# Recognition of a FeoA family protein by an antibody Fv

Target, a FeoA family protein from Ezakiella, possibly one domain of it: MRTIEDLKINETATVKKLHGDTAVKKHIMDMGITKGTDVTLVKVAPLGDPMELRVRGYELSIRAAEAKKIEIE

Starting antibody Fv, VH and VL: VH: QVQLQQSGAEVKKPGESLKISCEASGYTFTDHFIGWVRQMPGKGLEWMGIIDPEYNDPRYSPPFQGQVTITADRSITTAYLEWSSLKASDTAMYYCARVVYTEDEFAYDPWGQGTLVTVSS VL: DIQMTQSPDSLAVSLGERATINCESSQTLLYSADNKNVLAWYQQKPGQPPKLLISWASNRASGVPDRFSGSGSGTSFTLTISSLQAEDVAVYYCQQLLGKPLTFGQGTRLEIK

Here is the predicted structure of the unmutated complex.
């Protein structure tokens, strides 16, 4: 299973499925990340966490633990 | 006064299980990763892994992957290091340490006092 | 994996003299987004846990005496003690925190000559 955690810098992928419990999924969706969303990895902080994504034309930070719950095509 | 209080020294036999603890206080537990570091007698510091306590999400150094389990219980602000079957080569001092990542500081600060684990056949 | 090599393995320095400990990484520790090197120095006295001295290669931690300083960039870093005191007898470690595994140098033992 490929997830956002597996993206390379400047790679874009489409979200296939959200994993995790209801609270984790809601948090991810509140950030604007849902099935069919295109996500680009912009940069990664030291330790690999957080990761900065470009989503719907804006940038946001996501934790590595959250990124691994976001399956991509 | 940020503190990491580790559980007491352990004397074990090969094949026994062990879970040692690192209780955090003085800060918001889920805001910082906790790392585990091994120091074998007379040797240097070896990075074992870290955990994101917010998500109970560990990452391991390759030599320790599958050899130990790192967990956290945010309800009691405690991280754990666990062996299912100890070996004599696990005899060492084990430290937990908090990862600080700010504009002014990026390091382990503070460290726990250490837990000595002695495994003898 | 990023390898960390310290030199020397041990040194003896007279009280009040300058001590210099080097740390070399197998790849750059520069985090380009912030233009900062992700390198820390720790002091470990006998029977004690390590204590943070320097982070971000050159930022002295709170409560650390001014005689301790860190310098360097990229792959080469130095810890300097400008005027050695008796209480500085310890083993010193560098650590990179740029990428997992967060490797330590092998340590440098500092003694009074």
């Amino acid at each position: 299973m490929r997830t956002i955690e597996d993206l390379k810098i400047n790679e874009t992928a489409t979200v296939k499925k959200l994993h995790g419990d209801t609270a984790v999924k809601k948090h991810i969706m509140d950030m604007g990340i849902t099935k069919g969303t295109d996500v680009t990895l912009v940069k990664v902080a030291p330790l690999g966490d957080p990761m900065e994504l470009r989503v719907r034309g804006y940038e946001l930070s996501i934790r590595a633990a959250e990124a691994k719950k976001i399956e991509i095509e | 006064q940020v503190q990491l209080q580790q559980s007491g020294a352990e004397v074990k036999k090969p094949g026994e299980s062990l879970k040692i603890s690192c209780e955090a206080s003085g800060y918001t537990f889920t805001d910082h990763f906790i790392g585990w570091v091994r120091q074998m007698p007379g040797k240097g510091l070896e990075w074992m892994g870290i955990i994101d306590p917010e998500y109970n999400d560990p990452r391991y150094s390759p030599p320790f992957q599958g050899q130990v389990t790192i967990t956290a219980d945010r309800s009691i602000t405690t991280a754990y290091l666990e062996w299912s079957s100890l070996k004599a080569s696990d005899t060492a001092m084990y430290y937990c340490a908090r990862v600080v990542y700010t504009e002014d500081e990026f390091a382990y600060d503070p460290w726990g006092q250490g837990t000595l684990v002695t495994v003898s056949s | 994996d990023i390898q960390m090599t310290q030199s020397p393995d041990s040194l003896a320095v007279s009280l009040g003299e300058r001590a210099t400990i080097n740390c070399e990484s197998s790849q750059t520790l520069l985090y380009s987004a912030d233009n900062k090197n992700v390198l820390a120095w720790y002091q470990q006295k006998p029977g004690q846990p390590p204590k943070l001295l320097i982070s971000w290669a050159s930022n002295r931690a709170s409560g650390v005496p001014d005689r301790f300083s860190g310098s360097g960039s990229g792959t080469s870093f130095t810890l300097t003690i400008s005027s050695l005191q008796a209480e500085d007898v310890a083993v010193y470690y560098c650590q990179q925190l740029l990428g997992k595994p967060l490797t330590f140098g092998q340590g440098t033992r500092l003694e009074i000559k």

The site centred on a target loop bearing the nonpolar Ala45, Pro46 and Leu47, followed by Asp49 and Pro50. A strand supplied Lys43 and Val44, and a largely charged patch comprised Arg63 and the helical Glu5, Ala64, Ala65, Glu66 and Lys68. Initially, CDR-H2 faced the charged patch, while CDR-H1, CDR-H3 and the light chain surrounded the loop.

Antibody residues carry H: or L: and are numbered sequentially along each chain; unprefixed residues are the target's. Each step was compared with the baseline, the best design so far. All structures and effects came from computation, not from experiment.

## Step 1: H:Asp52Arg/H:Phe106Leu

H:Asp52Arg/H:Phe106Leu gave a poorer predicted binder. H:Asp52 had formed a salt bridge with Arg63, despite lying near the like-charged Asp49, and H:Phe106 had rested on Pro46 and Leu47. The variant could not be placed reliably. An arginine facing Arg63 may have been repelled, but this step did not separate the changes.

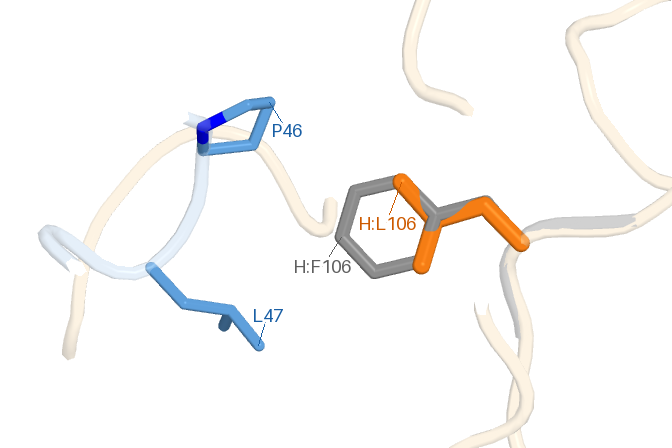
H:Phe106Leu near Pro46 and Leu47, with the variant laid onto the earlier pose; in close-ups the old side chain is gray, the new one orange and target residues blue. Throughout, dashed lines are the polar contacts of just the one model drawn; only those that persist from model to model count as bonds in the text.

## Step 2: H:Asp57Tyr

With H:Asp57Tyr, predicted binding was essentially unchanged, and the baseline stayed. The aspartate had touched Ala65 and paired with Lys68. The tyrosine lay against Ala64, Ala65 and Lys68 and hydrogen-bonded to Glu5. H:Arg59 gained a salt bridge with Asp49, while L:Leu98 lost its backbone hydrogen bond to Leu47. Gains and losses apparently balanced.

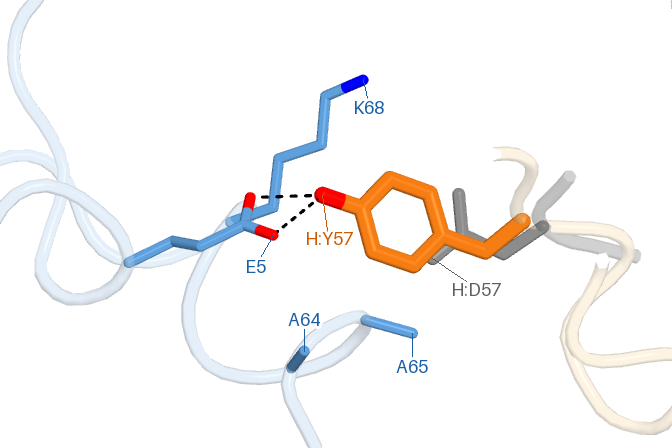
H:Asp57Tyr with Glu5, Ala64, Ala65 and Lys68.

## Step 3: H:Asp52Asn

The H:Asp52Asn variant was predicted to bind more weakly and had no dependable pose. Asparagine keeps roughly the shape of aspartate but removes its charge. The salt bridge to Arg63 therefore seemed to outweigh any repulsion from Asp49.

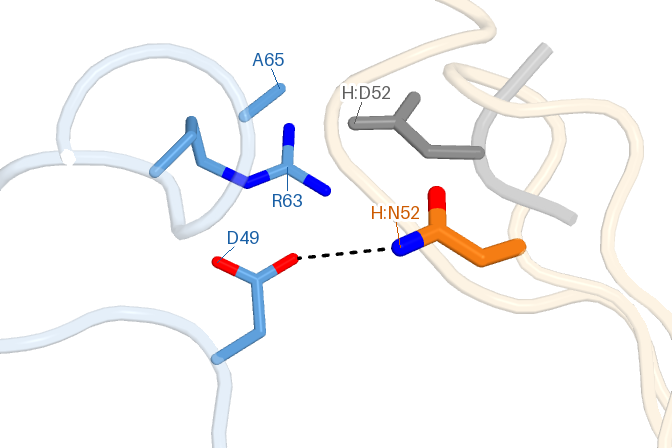
H:Asp52Asn with Asp49, Arg63 and Ala65.

## Step 4: H:Tyr55Val

H:Tyr55Val was predicted to bind worse. The tyrosine had lain across Arg63, Ala65 and Glu66 and hydrogen-bonded to Glu66. The variant's pose was uncertain, but a short, nonpolar valine probably could replace neither the ring's reach nor its hydroxyl.

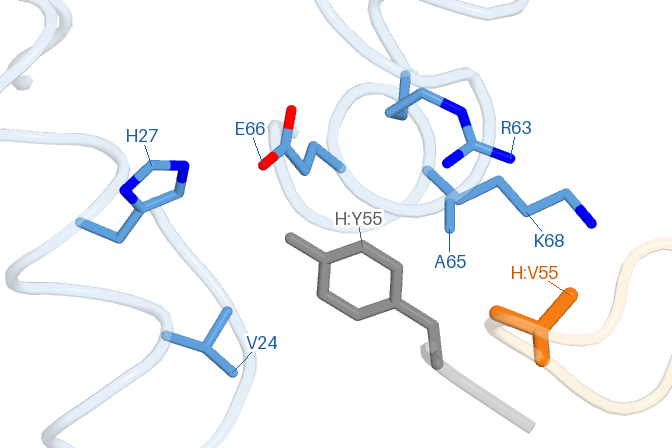
H:Tyr55Val with Val24, His27, Arg63, Ala65, Glu66 and Lys68.

## Step 5: H:Tyr101Gln

H:Tyr101Gln produced a better predicted binder and became the baseline. The tyrosine had packed against Pro46, which the glutamine only grazed, and H:Asp57 gained packing with Lys68. These contacts hardly explained the gain, although a slimmer side chain may have eased the fit around the loop.

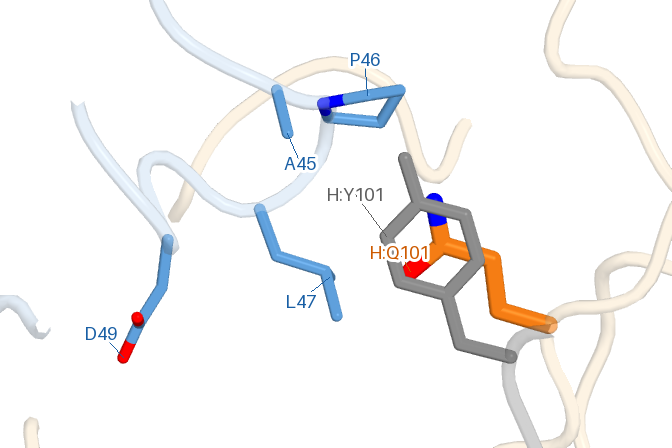
H:Tyr101Gln with Ala45, Pro46, Leu47 and Asp49.

## Step 6: H:Phe33Glu/H:Phe106Ser

Together, H:Phe33Glu/H:Phe106Ser gave a much poorer predicted binder, with no trustworthy pose. H:Phe33 had covered Leu47 and Asp49, and H:Phe106 had covered Pro46 and Leu47. Polar replacements presumably stripped nonpolar cover from the loop, and the glutamate may have repelled Asp49. Their separate shares were unknown.

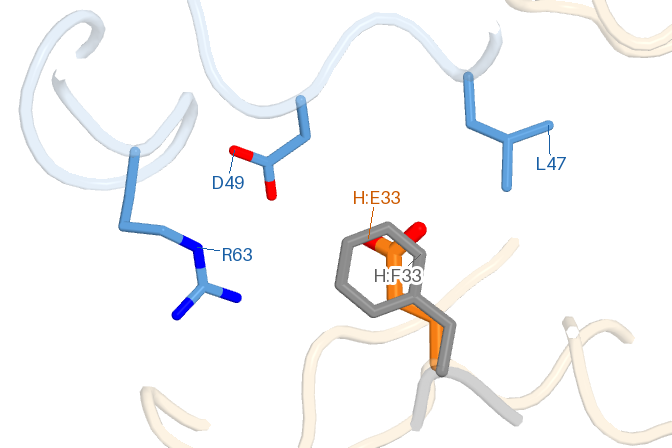
H:Phe33Glu with Leu47, Asp49 and Arg63.

## Step 7: H:Glu54Leu

On its own, H:Glu54Leu was predicted to bind more weakly. A salt bridge with Arg63 gave way to nonpolar contact with the same residue. L:Tyr31 gained contact with Val44 and L:Asp34 paired with Lys43, but H:Asp57 lost its packing on Ala65 and Lys68, and L:Leu98 its backbone bond to Leu47. The light-chain gains apparently fell short of the losses in this setting.

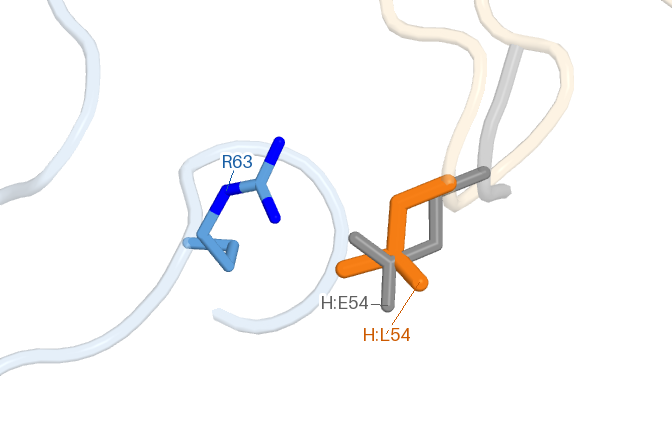
H:Glu54Leu beside Arg63.

## Step 8: H:Phe106Leu

The H:Phe106Leu variant was predicted to bind more tightly and was carried forward. Phenylalanine had touched Pro46 and Leu47, whereas leucine kept only Pro46. H:Val99 now met Leu47, L:Leu97 formed a backbone hydrogen bond with it, and H:Arg59 bonded to the Ala64 backbone. The smaller side chain probably let the loop settle among its neighbours. This also cast suspicion on H:Asp52Arg in step 1, though the background had differed.

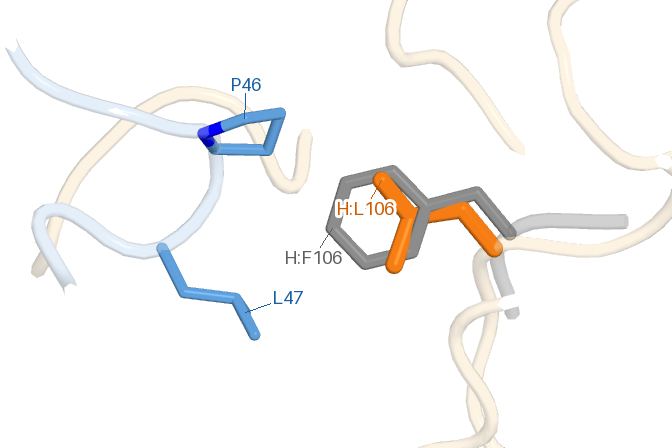
H:Phe106Leu with Pro46 and Leu47.

## Step 9: H:Glu54Leu/H:Asp57Tyr/L:Val38Ala

The combination H:Glu54Leu/H:Asp57Tyr/L:Val38Ala was predicted to bind better and became the baseline. H:Leu54 and H:Tyr57 traded salt bridges for packing, the former on Arg63 and the latter on Ala65 and Lys68. L:Ala38 gave up the valine's contact with Pro46.

Arg63 also gained packing from H:Asp52 and a hydrogen bond from the H:Thr30 backbone. H:Arg59 left Glu5 and Ala64 for Asp49, and H:Phe33 released Leu47. Neither heavy-chain change had helped alone on earlier baselines, so the benefit could have come from their combination, the new background or L:Val38Ala.

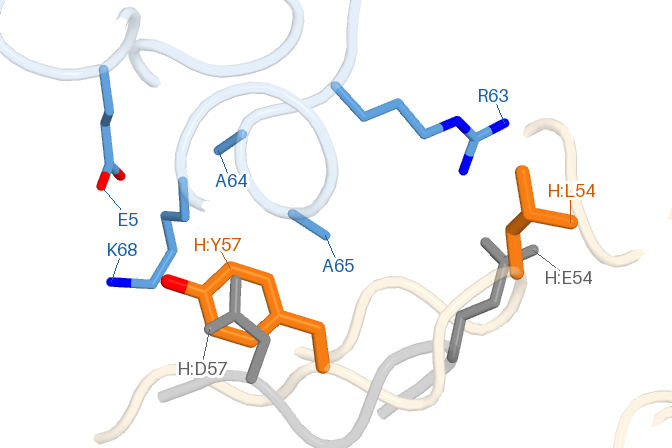
H:Asp57Tyr and H:Glu54Leu with Glu5, Arg63, Ala64, Ala65 and Lys68.

## Step 10: H:Gln101Tyr

The reversion H:Gln101Tyr made a poorer predicted binder. By now the glutamine lay against Leu47 and hydrogen-bonded to the backbone of Leu47 and Asp49. Tyrosine sat on Ala45 and Pro46 instead. L:Leu97 and L:Leu98 gained backbone bonds to Leu47, but L:Tyr31 lost Lys43 and L:Trp56 lost Pro46. A flexible amide, able to both donate and accept hydrogen bonds, seemed to suit the loop better than a ring.

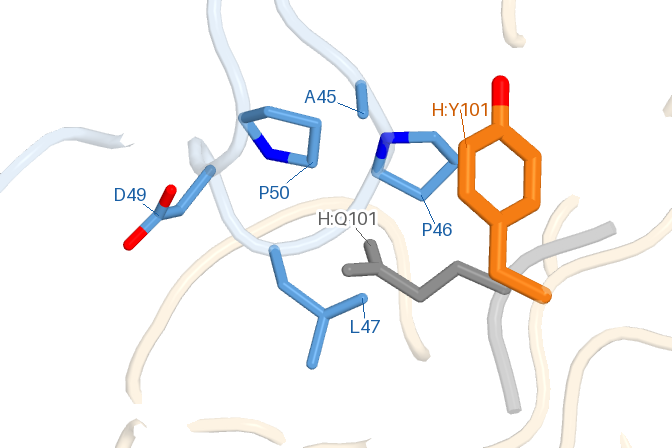
H:Gln101Tyr with Ala45, Pro46, Leu47, Asp49 and Pro50.

## Step 11: H:Glu103Asp

H:Glu103Asp was predicted to bind about as well as the baseline and was not kept. The change shortened a side chain while preserving its charge, and neither residue touched the target consistently.

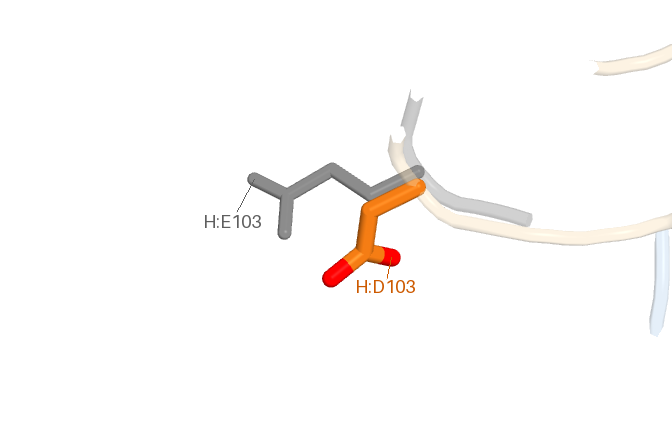
H:Glu103Asp, with no target residue close enough to be drawn.

## Step 12: H:Tyr108Phe/L:Pro101Ile

With H:Tyr108Phe/L:Pro101Ile, the antibody was predicted to bind more tightly, and both changes were retained. Neither position held a steady target contact before or after. However, L:Leu97 gained packing on Leu47, and L:Gly99 a backbone hydrogen bond with Pro46. H:Arg59 moved from Asp49 to the Leu47 backbone, which L:Lys100 released. The effect was probably indirect, perhaps a reshaping of CDR-L3 once its proline was gone, but neither change was tested alone.

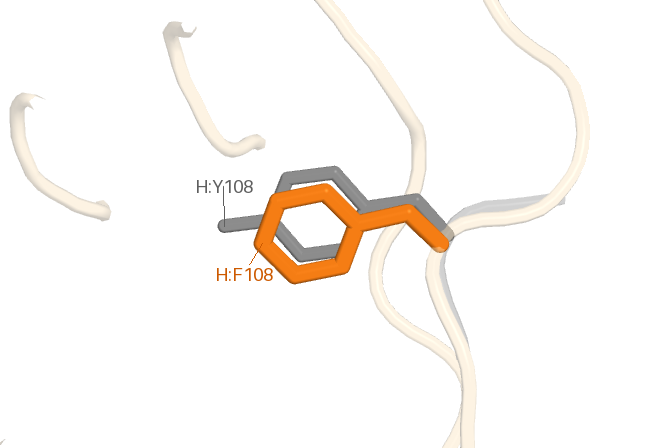
H:Tyr108Phe, with no target residue near enough to be shown.

## Step 13: L:Leu102Ile

Predicted binding held about level with L:Leu102Ile, and leucine stayed. Both isomers packed against Leu47, although L:Leu97 lost its contact there. The position appeared to tolerate either branching pattern.

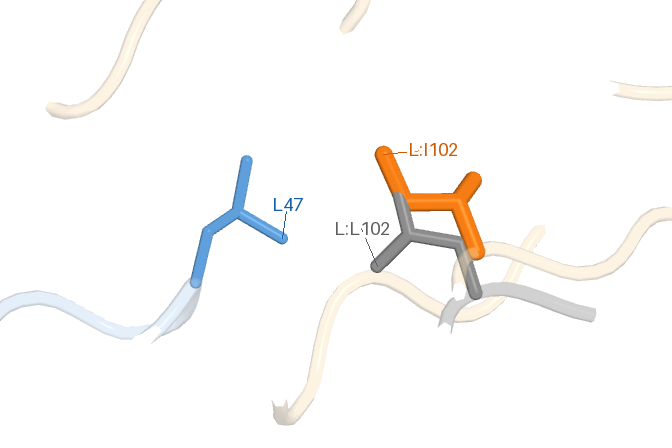
L:Leu102Ile beside Leu47.

## Step 14: H:Tyr55Ile/H:Gln101Leu

H:Tyr55Ile/H:Gln101Leu was predicted to bind far worse. Isoleucine merely brushed Ala65, where tyrosine had spanned Arg63, Ala65 and Glu66. Leucine touched Pro46 and Leu47 but could not make the glutamine's hydrogen bonds. H:Phe33, H:Val99 and H:Leu106 gained contact with Leu47, while Arg63 lost the H:Thr30 bond and H:Asp52 packing. Extra nonpolar contact apparently could not offset these losses, for which either change might have been chiefly responsible.

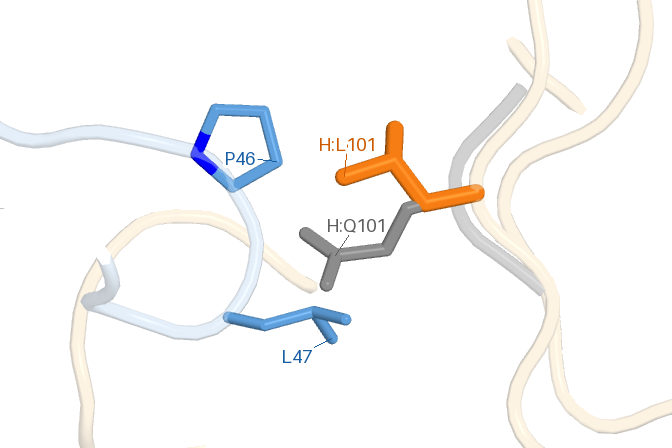
H:Gln101Leu with Pro46 and Leu47, the old binder laid onto the new pose.

## Step 15: H:Gln101Tyr/L:Ala38Val

The double reversion H:Gln101Tyr/L:Ala38Val was predicted to bind more weakly. Tyrosine again exchanged the glutamine's hydrogen bonds for contact with Ala45 and Pro46, and valine returned to Pro46. CDR-L3 gained backbone bonds to Leu47, but CDR-L1 lost its hold on Lys43 and Val44. The tyrosine had sufficed for a decline in step 10, so the valine's role remained unclear.

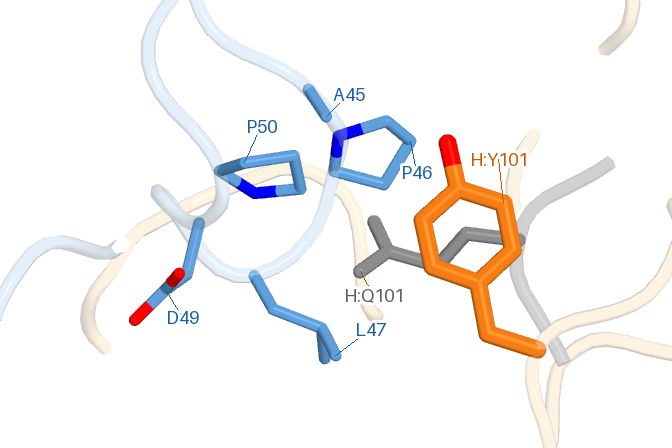
H:Gln101Tyr with the loop residues Ala45, Pro46, Leu47, Asp49 and Pro50.

## Step 16: H:Leu106Phe

H:Leu106Phe yielded a far poorer predicted binder. The ring reached Leu47 as well as Pro46, and H:Arg59 regained its salt bridge with Asp49. H:Gln101, however, lost its packing on Leu47 and its bonds to the loop backbone. The bulkier residue probably kept the loop from seating against the glutamine.

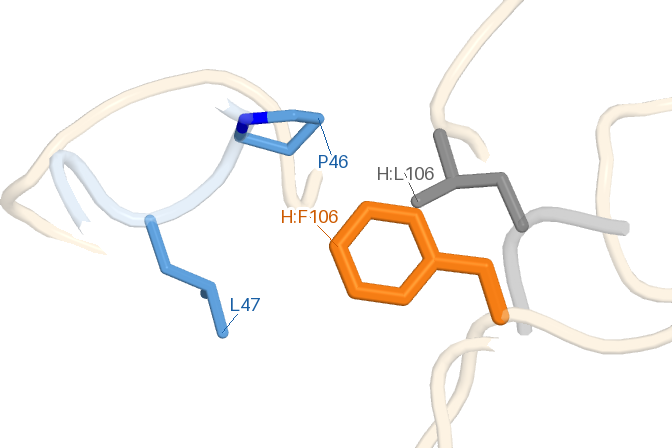
H:Leu106Phe with Pro46 and Leu47.

## Step 17: H:Tyr55Phe/H:Gln101Tyr

The pair H:Tyr55Phe/H:Gln101Tyr was predicted to bind worse. Phenylalanine preserved the packing on Arg63, Ala65 and Glu66 but lacked the hydroxyl that bonded to Glu66. H:Tyr101 once more settled on Ala45 and Pro46, and L:Trp56 and L:Gly99 let go of Pro46. Because H:Gln101Tyr was unfavorable by itself, the value of that hydroxyl could not be isolated.

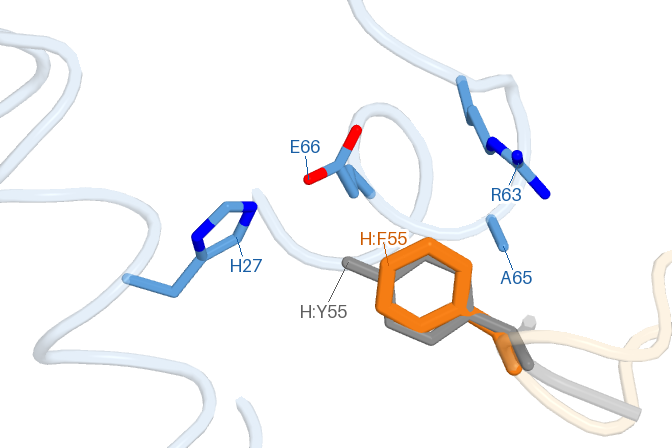
H:Tyr55Phe with His27, Arg63, Ala65 and Glu66.

## Step 18: H:Tyr57Glu/L:Tyr31Val

H:Tyr57Glu/L:Tyr31Val was a poorer predicted binder. Glutamate kept Ala65 and formed a salt bridge with Lys68, but lost the ring's packing on Ala64 and Lys68. L:Tyr31 had covered Lys43, Ala45 and Pro46 and hydrogen-bonded to the Val44 backbone, whereas valine made no lasting contact. Since an acid and tyrosine had been comparable at heavy-chain position 57 in step 2, the light-chain loss was the likelier cause, though not a proven one.

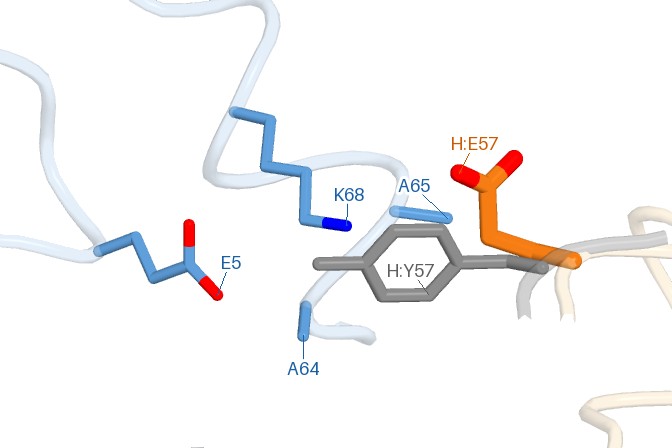
H:Tyr57Glu with Glu5, Ala64, Ala65 and Lys68.

## The final design

The best design was that of step 12, which carried H:Glu54Leu/H:Asp57Tyr/H:Tyr101Gln/H:Phe106Leu/H:Tyr108Phe/L:Val38Ala/L:Pro101Ile. It was predicted to bind far more tightly than the starting antibody, and its interface was modelled with confidence.

Final sequence: VH: QVQLQQSGAEVKKPGESLKISCEASGYTFTDHFIGWVRQMPGKGLEWMGIIDPLYNYPRYSPPFQGQVTITADRSITTAYLEWSSLKASDTAMYYCARVVQTEDELAFDPWGQGTLVTVSS VL: DIQMTQSPDSLAVSLGERATINCESSQTLLYSADNKNALAWYQQKPGQPPKLLISWASNRASGVPDRFSGSGSGTSFTLTISSLQAEDVAVYYCQQLLGKILTFGQGTRLEIK

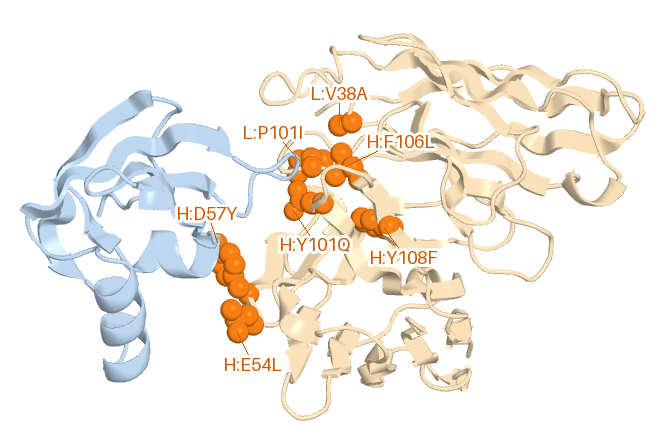
The final complex, with the target pale blue, the binder pale orange and side chains differing from the start as orange spheres.

## What the target wanted from a binder

At the Pro46–Leu47 loop, the predictions favored nonpolar cover that left room for backbone hydrogen bonds. H:Gln101 supplied a slender amide and H:Leu106 a moderately sized nonpolar side chain. L:Trp56, L:Leu97 and leucine or isoleucine at L:102 completed the enclosure, while H:Arg59 and L:Gly99 bonded to the loop backbone. On either side, H:Phe33 covered Asp49, and L:Tyr31 and L:Asp34 held the strand at Lys43.

At the charged patch, they favored an acid at H:52 for Arg63 and a tyrosine at H:55 reaching Glu66. The peripheral salt bridges were replaceable, but H:Leu54 and H:Tyr57 brought a predicted gain only in combination with L:Ala38, on a later baseline.

The predictions argued against removing the charge at H:52, placing short aliphatic residues at H:55, and restoring tyrosine at H:101 or phenylalanine at H:106. Polar replacements at H:33 and H:106, and loss of the L:Tyr31 ring, also looked unfavorable, although these were seen only in paired changes.